# Refining a minibinder for an SUI1 domain-containing protein, one candidate at a time

The target is an SUI1 domain-containing protein from a Halobacteriovoraceae bacterium.

Target sequence: MPKINKKEEPNIIWSDEEGFDPKKNKQKKKKPNQQIIPAEITLEIKREKKGRGGKEVCVISAFPSGHDYFKDLTKKLKRLCGTGGTFKGDCIEIQGDQREKMQEFLKNLGFGVKFTGG

Starting binder: QSAYDRAYEEYGEEGFESFARAFYPYMYDAEEAYDDGDEEAFNAALDAMLDLGISQRELEALGEENVDPEEYEDYKRLLRRRFRRYGRRRRNQ

This is the structural model for those sequences.
Amino acid sequence: MPKINKKEEPNIIWSDEEGFDPKKNKQKKKKPNQQIIPAEITLEIKREKKGRGGKEVCVISAFPSGHDYFKDLTKKLKRLCGTGGTFKGDCIEIQGDQREKMQEFLKNLGFGVKFTGG
Amino acid sequence: QSAYDRAYEEYGEEGFESFARAFYPYMYDAEEAYDDGDEEAFNAALDAMLDLGISQRELEALGEENVDPEEYEDYKRLLRRRFRRYGRRRRNQ
Repeated sequence: MPKINKKEEPNIIWSDEEGFDPKKNKQKKKKPNQQIIPAEITLEIKREKKGRGGKEVCVISAFPSGHDYFKDLTKKLKRLCGTGGTFKGDCIEIQGDQREKMQEFLKNLGFGVKFTGG
Repeated sequence: QSAYDRAYEEYGEEGFESFARAFYPYMYDAEEAYDDGDEEAFNAALDAMLDLGISQRELEALGEENVDPEEYEDYKRLLRRRFRRYGRRRRNQ
């Protein structure tokens, strides 16, 4: 039986492979030149607690969406703080209570920074 | 029982945070490699974490807190793929 030569059939090759596709990340072109001018933006940072252990997350918001600048900023903030975090498009989440460290960094970039919420 | 729950139970909140902190630099490397389309670098970052003894379930849990939700299924798929090949290397190397 089994004449399905697994070595020959493309989809036998464990087609978990649909997707390490570099082109999917490629925005061949630059996006419109929108400039982020930090002095015009006041970022809001709030602290949230999650889970039973009171795990803290800082949420940064109040920036214009649709700019790669803030995805790149997320990467810098994670490395600065030495912790985890995600870019959610309209907000940035950074694990831990990192408010003062981030405020210093963001103000040095020229942003206004306001702590809100809780 | 998720790996996250098991780690929390065994190490407490502070112990789990210490555990996770050892892996953040590799997660940053994996993220940059993914964005750059560099599969070799992405897999090397995963292998480094696996070499340090993290289980597949723990790595999935770590990703749940650090990977964009929209990318999380792709992350798990790529991790599962690498884990199968990593197990072969570990036993044969």

Every structure and every outcome below was computed, not measured, so the verdicts describe how good an interface was predicted to look, and no experiment stands behind them.

1. The first candidate carried one replacement, E31Q, in helix 2 of the binder, and was computed to be strongly unfavorable against the baseline, here the starting design. In the baseline, Glu31 packed against the target's Lys75 and formed a salt bridge with its Lys78. Glutamine is similar in size but uncharged, so losing the salt bridge probably hurt. The variant's placement was too uncertain to read new contacts. The baseline stayed as it was.

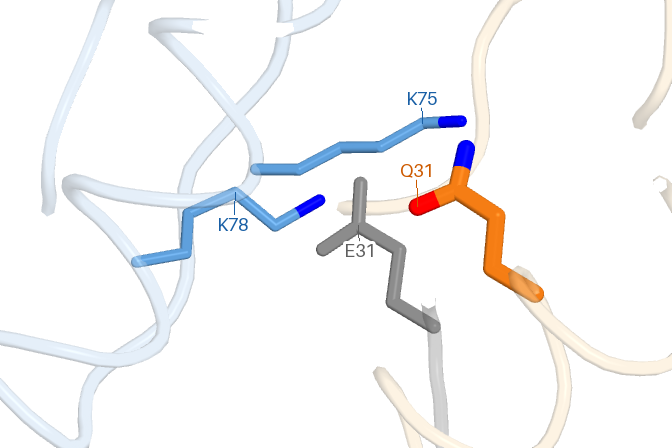
E31Q, with the old side chain in gray, the new one in orange and the target's Lys75 and Lys78 in blue. The close-ups each come from a single predicted structure, whose polar contacts are dashed; the discussion ignores those that don't recur across predictions.

2. The next candidate combined F16W in helix 2, E65K in helix 4 and L78K in helix 5. It was computed to be strongly unfavorable, and the baseline was kept. Phe16 had no steady contact with the target, Glu65 formed a salt bridge with the target's Lys55, and Leu78 packed on its Phe20. E65K likely set two positive charges against each other, but the three replacements cannot be separated, and the new placement was unreliable.

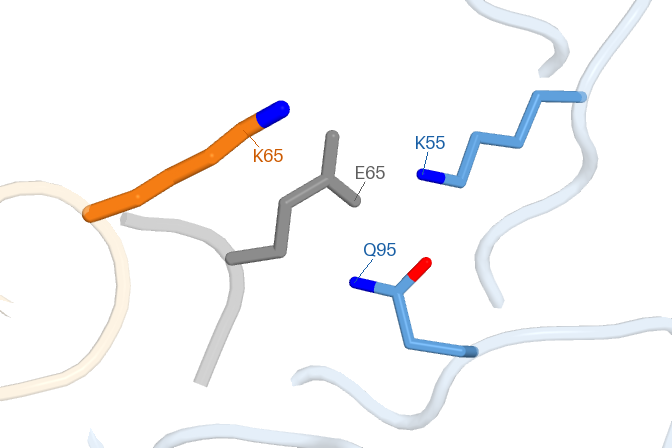
E65K, laid onto the baseline's pose, near the target's Lys55 and Gln95.

3. E32P, also in helix 2, was tried alone and was computed to be strongly unfavorable, leaving the baseline unchanged. Glu32 had formed a salt bridge with the target's Arg79. Proline has no charge to offer the arginine and also tends to disrupt a helix, so either effect may have contributed. No trustworthy placement emerged to show which contacts survived.

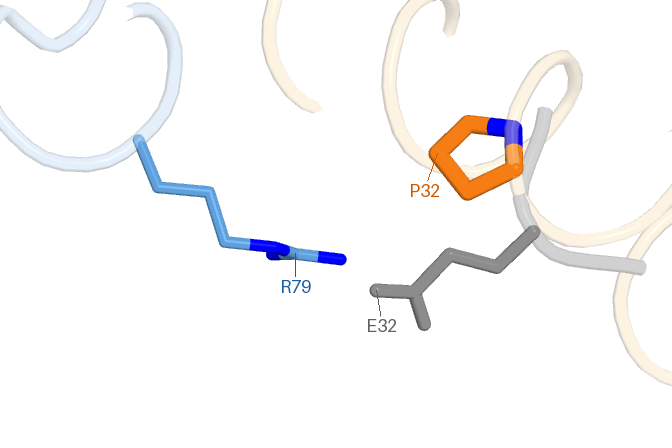
E32P, laid onto the baseline's pose, near the target's Arg79.

4. This candidate paired V67P, in the loop after helix 4, with R81Q in helix 5. The pair was computed to be unfavorable, and the baseline stood. Val67 had made only a marginal contact with the target's Thr86, while Arg81 packed on its Asp16. Glutamine removes a positive charge next to an acidic residue, a plausible cost. The proline may matter too, and the model gave no dependable view of either new side chain.

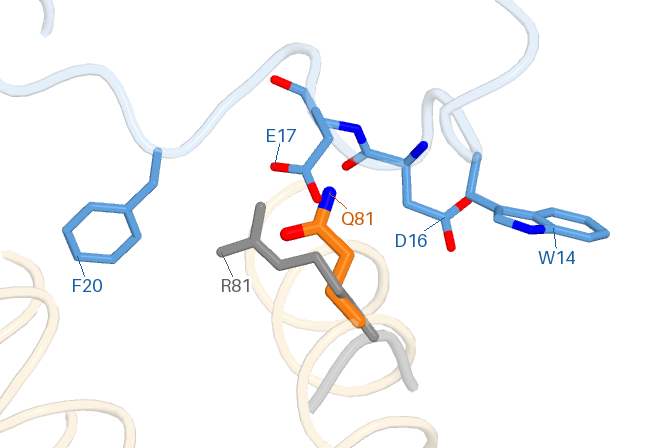
R81Q, laid onto the baseline's pose, near the target's Trp14, Asp16, Glu17 and Phe20.

5. Three replacements came together here: R21L in helix 2, N66S in helix 4 and L78N in helix 5. The result was computed to be strongly unfavorable, so the baseline did not change. Arg21 had only grazed the target's Gly82. Asn66 packed on Gly84 and its side chain hydrogen-bonded to the backbone of Gly85, while Leu78 packed on Phe20. Polar asparagine is probably a poor partner for that phenylalanine, though the blame cannot be assigned, and the predicted pose was not secure.

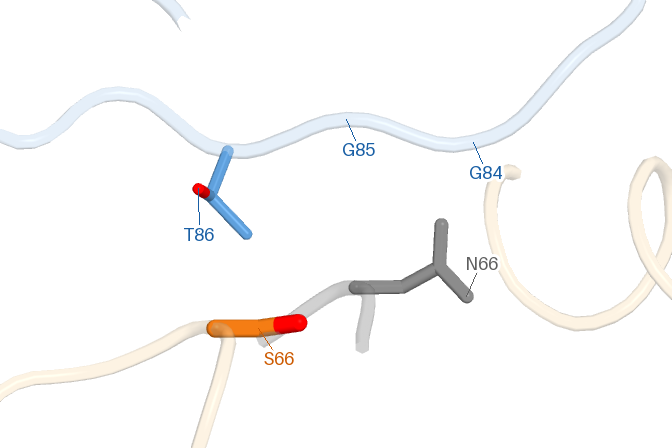
N66S, laid onto the baseline's pose, near the target's Gly84, Gly85 and Thr86.

6. D36R, near the end of helix 2, reversed a charge and was computed to be neutral, neither favorable nor unfavorable. The baseline was retained. Neither Asp36 nor Arg36 held a steady contact with the target, which fits the lack of change. The binder's Tyr34 did gain a hydrogen bond to the target's Asn25, with no visible benefit overall.

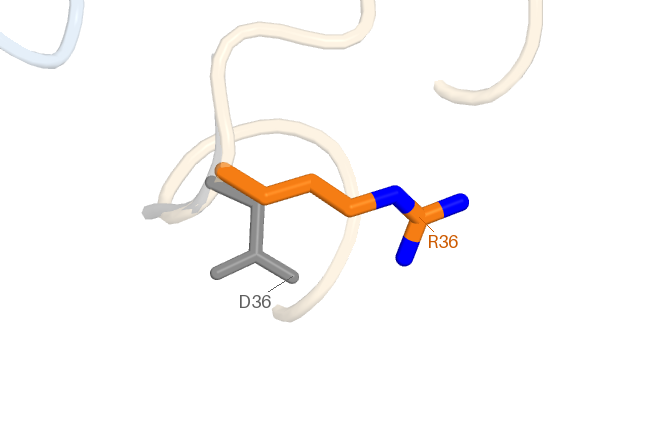
D36R, with no target residue close enough to be drawn.

7. Y28L and E31D, both in helix 2, were computed to be neutral together, and the baseline remained in place. Tyr28 had packed on the target's Lys78, Arg79 and Thr83, with side-chain hydrogen bonds to the backbone of Lys78 and Thr83. Leu28 lost those bonds but packed on Lys75, Lys78 and Arg79. Asp31, shorter than glutamate, kept only a weak contact with Lys75. Elsewhere, the binder's Tyr24 gained a hydrogen bond to Gln95, which may have offset some of the loss.

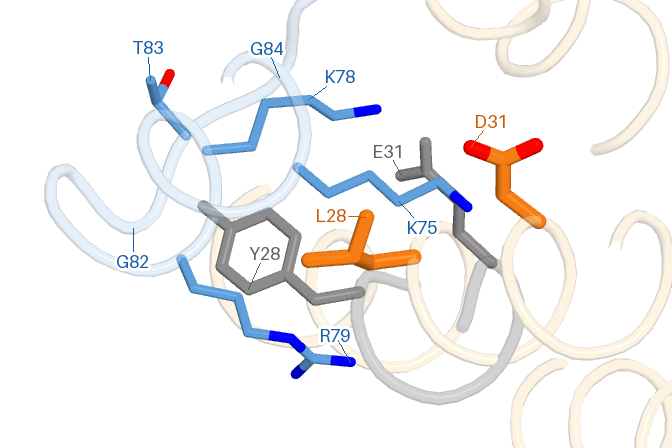
Y28L and E31D near the target's Lys75, Lys78, Arg79, Gly82, Thr83 and Gly84.

8. D5E in helix 1 was joined with Y28F in helix 2, and the candidate was computed to be unfavorable. The baseline was left alone. Asp5 had no steady contact with the target, whereas Tyr28 made the packing and hydrogen bonds just described. Phenylalanine lacks the hydroxyl needed for those bonds. Yet leucine lacked it too, without a net penalty in its own pairing, so the contacts do not settle the cause. The new placement was also doubtful.

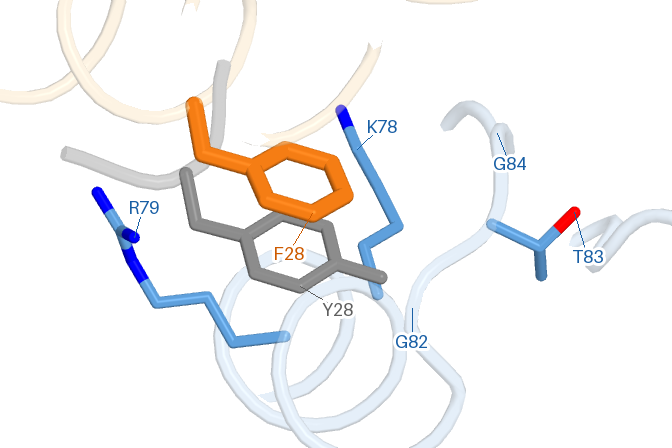
Y28F near the target's Lys78, Arg79, Gly82, Thr83 and Gly84.

9. This candidate held E17D and A22E in helix 2 and L79V in helix 5. It was computed to be favorable and became the new baseline. None of the three positions touched the target steadily, before or after. The gains appeared elsewhere: the binder's Glu65 formed a hydrogen bond to the target's Gln95, and Asn66 formed one to Lys78. How the replacements led to this is not clear from the contacts, and no single one can be credited.

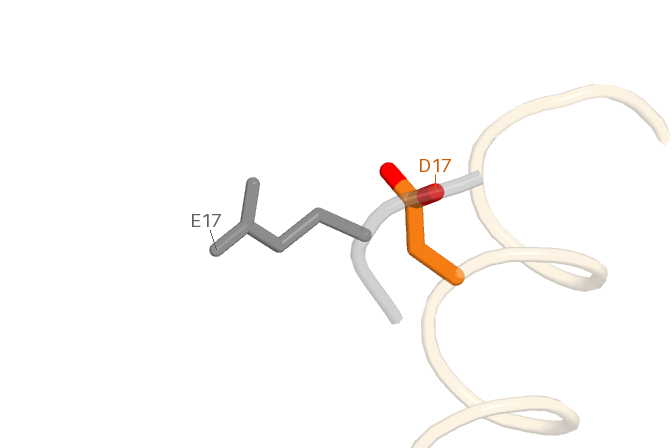
E17D, with no target residue close enough to be drawn.

10. Y34I and D35H at the end of helix 2 came with G37Y in the following loop. The trio was computed to be unfavorable, and the baseline from the previous trial was kept. Ile34 only weakly touched the target's Phe20, on which Tyr34 had packed. His35 gave up the salt bridge with Lys75, probably for want of a full negative charge. Tyr37 packed on Phe20, Lys24, Gln27 and Lys28, and Arg84 gained a salt bridge with Asp16, but Phe42 lost its packing on Phe20. The individual effects remain tangled.

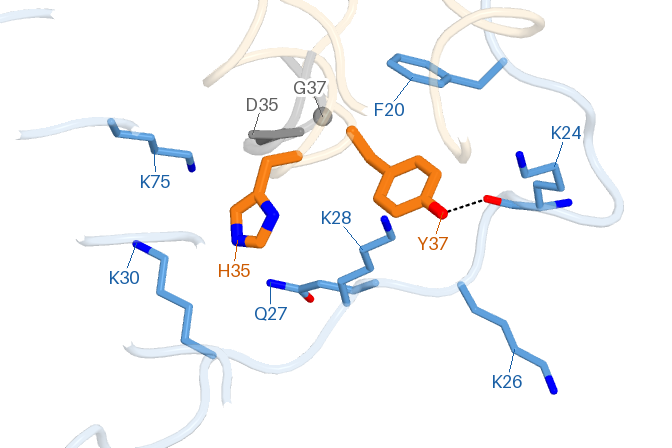
G37Y and D35H near the target's Phe20, Lys24, Lys26, Gln27, Lys28, Lys30 and Lys75.

11. E32D, in helix 2, was a single replacement that kept the charge while shortening the side chain. It was computed to be favorable, and the baseline now included it. Glu32 had bridged the target's Arg79 alone; Asp32 bridged both Lys75 and Arg79. The binder also shifted its pose, and Glu31 now packed on Lys75 and formed a salt bridge with Arg79. Other contacts were given up, including Asp29's salt bridge with Arg79. The added charge pairing probably outweighed them.

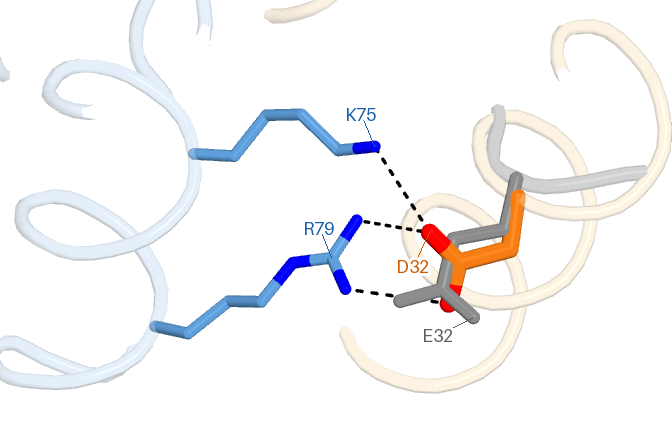
E32D, with the old binder laid onto the new pose, near the target's Lys75 and Arg79.

12. E40Q, in helix 3, removed a negative charge and was computed to be neutral. The baseline was not replaced. Neither Glu40 nor Gln40 made a steady contact with the target, so the charge at this position seems to matter little to the predicted interface.

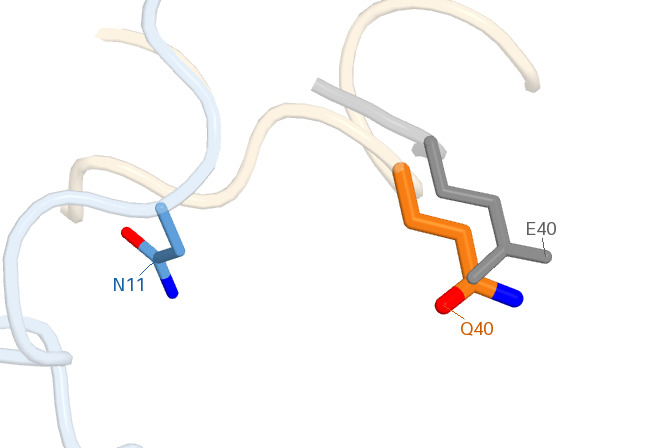
E40Q near the target's Asn11.

13. Y24W in helix 2, E39Q in helix 3 and L78D in helix 5 were combined and computed to be unfavorable, leaving the baseline standing. Trp24 kept the packing on the target's Thr83 and Gly84 and added Gly82. Glu39 and Leu78, however, had both packed on Phe20, and neither successor did. A charged aspartate is likely a poor match for that aromatic ring. The pose moved as well: Asn66 gained contacts with Lys78, while Arg77 lost its hydrogen bond to the backbone of Gly19.

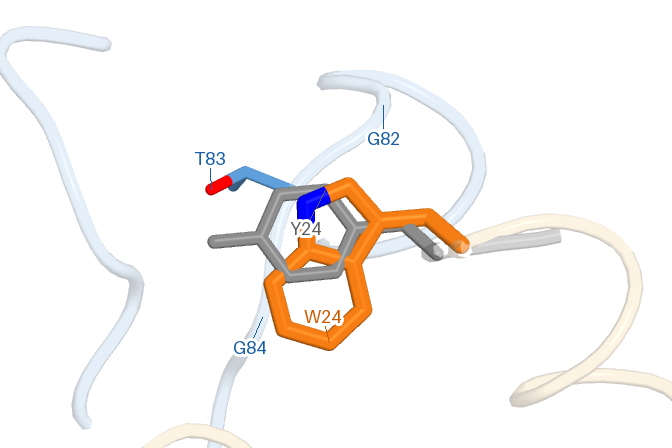
Y24W, with the old binder laid onto the new pose, near the target's Gly82, Thr83 and Gly84.

14. E40T returned to helix 3 with a smaller, uncharged side chain and was computed to be neutral, so the baseline held. As with glutamine at the same position, there was no steady contact with the target before or after, which agrees with the flat result.

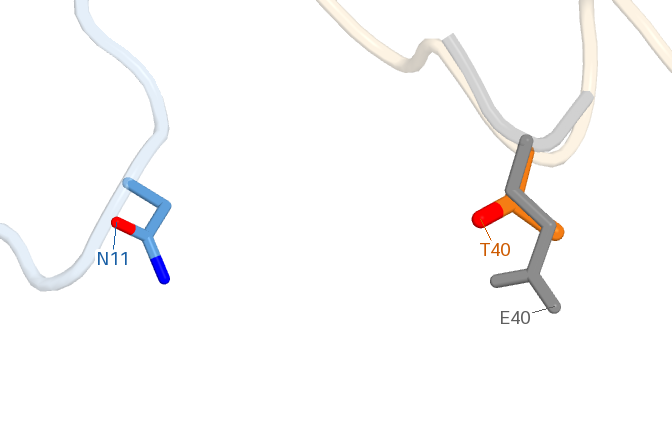
E40T near the target's Asn11.

15. Y34V, at the end of helix 2, was tested alone and computed to be unfavorable. The baseline was unchanged. Tyr34 had packed on the target's Phe20 and Pro22. Val34 still reached Phe20 and added Trp14, where the binder's Leu78 also gained packing, but Pro22 was lost. Valine's smaller, non-aromatic side chain probably fills this area less well.

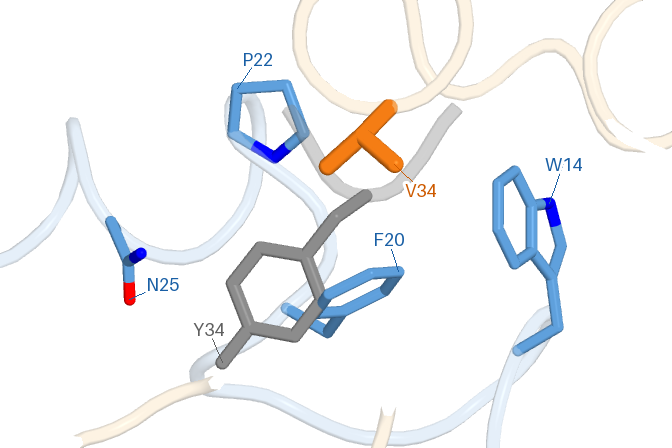
Y34V near the target's Trp14, Phe20, Pro22 and Asn25.

16. L52N in helix 3 was paired with N66T in helix 4. The pair was computed to be favorable and was carried forward as the new baseline. Position 52 had no steady contact with the target in either form. Asn66 had offered a backbone hydrogen bond to Lys78; Thr66 kept it, added a side-chain hydrogen bond to Lys78 and packed on Gly84. Threonine's mix of a hydroxyl and a methyl group suits both roles, though a contribution from L52N cannot be excluded.

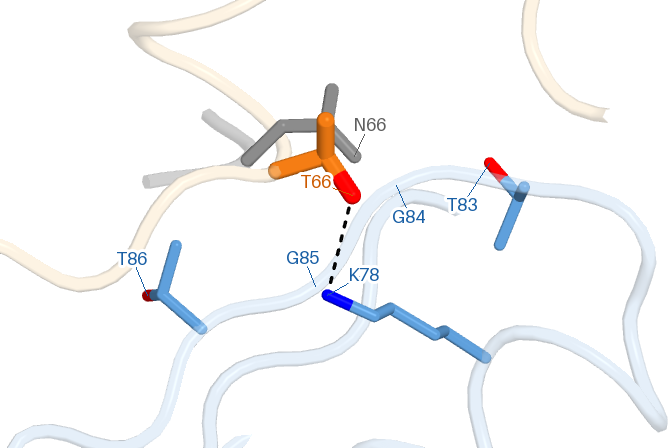
N66T near the target's Lys78, Thr83, Gly84, Gly85 and Thr86.

17. Y28F in helix 2, D68N in the loop before helix 5 and E70R in helix 5 formed one candidate, computed to be strongly unfavorable. The baseline was kept. Phe28 still packed on the target's Lys78 and Arg79 but lost the side-chain hydrogen bonds to the backbone of Lys78 and Thr83. Asp68's salt bridge with Lys71 and its bond to the backbone of Phe87 gave way to weak contacts, and Glu70's salt bridge with Lys29 vanished. Losing two negative charges beside lysines probably hurt, but the shares are unknown.

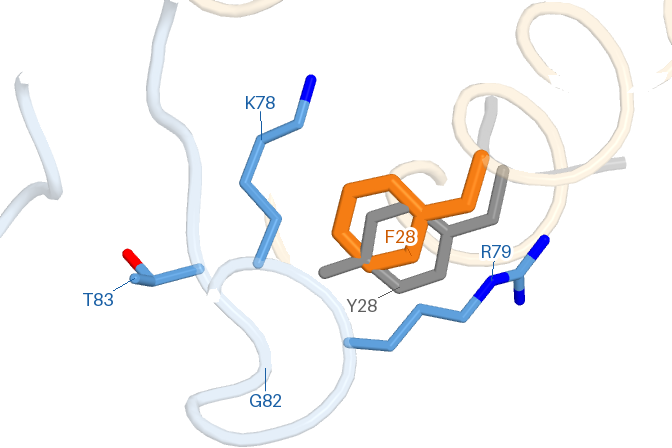
Y28F near the target's Lys78, Arg79, Gly82 and Thr83.

18. E31D, in helix 2, was now tried by itself and was computed to be unfavorable, so the baseline was retained. Glu31 had packed on the target's Lys75 and bridged both Lys78 and Arg79. Asp31 kept only the salt bridge with Lys78, probably because its side chain is shorter. The binder's Asp29 picked up a salt bridge with Arg79, which did not make up the difference.

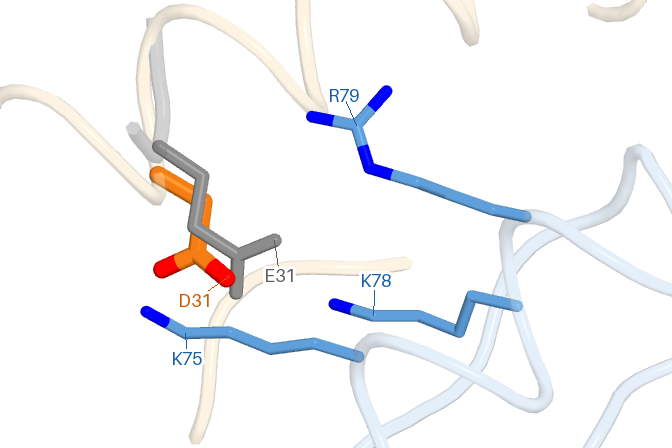
E31D near the target's Lys75, Lys78 and Arg79.

The best design overall was the candidate of trial 16, which carries E17D, A22E, E32D, L52N, N66T and L79V. It was computed to be far more favorable than the starting binder.

Final binder: QSAYDRAYEEYGEEGFDSFAREFYPYMYDAEDAYDDGDEEAFNAALDAMLDNGISQRELEALGEETVDPEEYEDYKRLVRRRFRRYGRRRRNQ

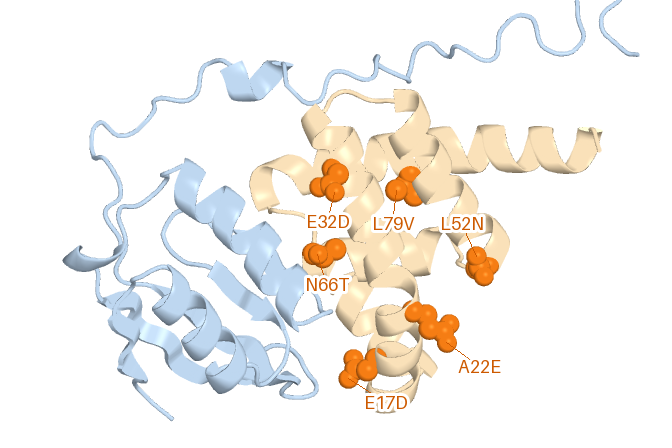
The whole final complex, with the target in pale blue, the binder in pale orange and the side chains that differ from the start as orange spheres.

What does this target want from a binder? The predictions favor acidic side chains on helix 2, facing the target's Lys75, Lys78 and Arg79. Length matters there: glutamate was preferred at position 31 when tested alone, and aspartate at position 32. Avoid neutral glutamine at 31 and proline at 32. Asp35, Asp68 and Glu70 also pair with lysines, and replacements that removed those charges fared badly, though always in combination.

The target's Phe20 calls for a greasy or aromatic surface, supplied by Tyr34, Phe42 and Leu78. Valine at 34 was unfavorable by itself, and polar or charged residues at 78 appeared only in candidates that lost ground.

Tyr28 is worth keeping for its packing and hydrogen bonds, with some doubt: phenylalanine appeared in two unfavorable combinations, yet leucine was neutral beside E31D. At position 66, a small side chain that can both hydrogen-bond and pack looks promising. Threonine came with a gain, but serine sat in a losing trio, and neither was isolated.

Finally, positions 36 and 40 tolerated changes of charge without a predicted effect, so they are freer to vary. Improvement can also come with changes away from the contact surface, as in trial 9, even when the contacts do not explain why.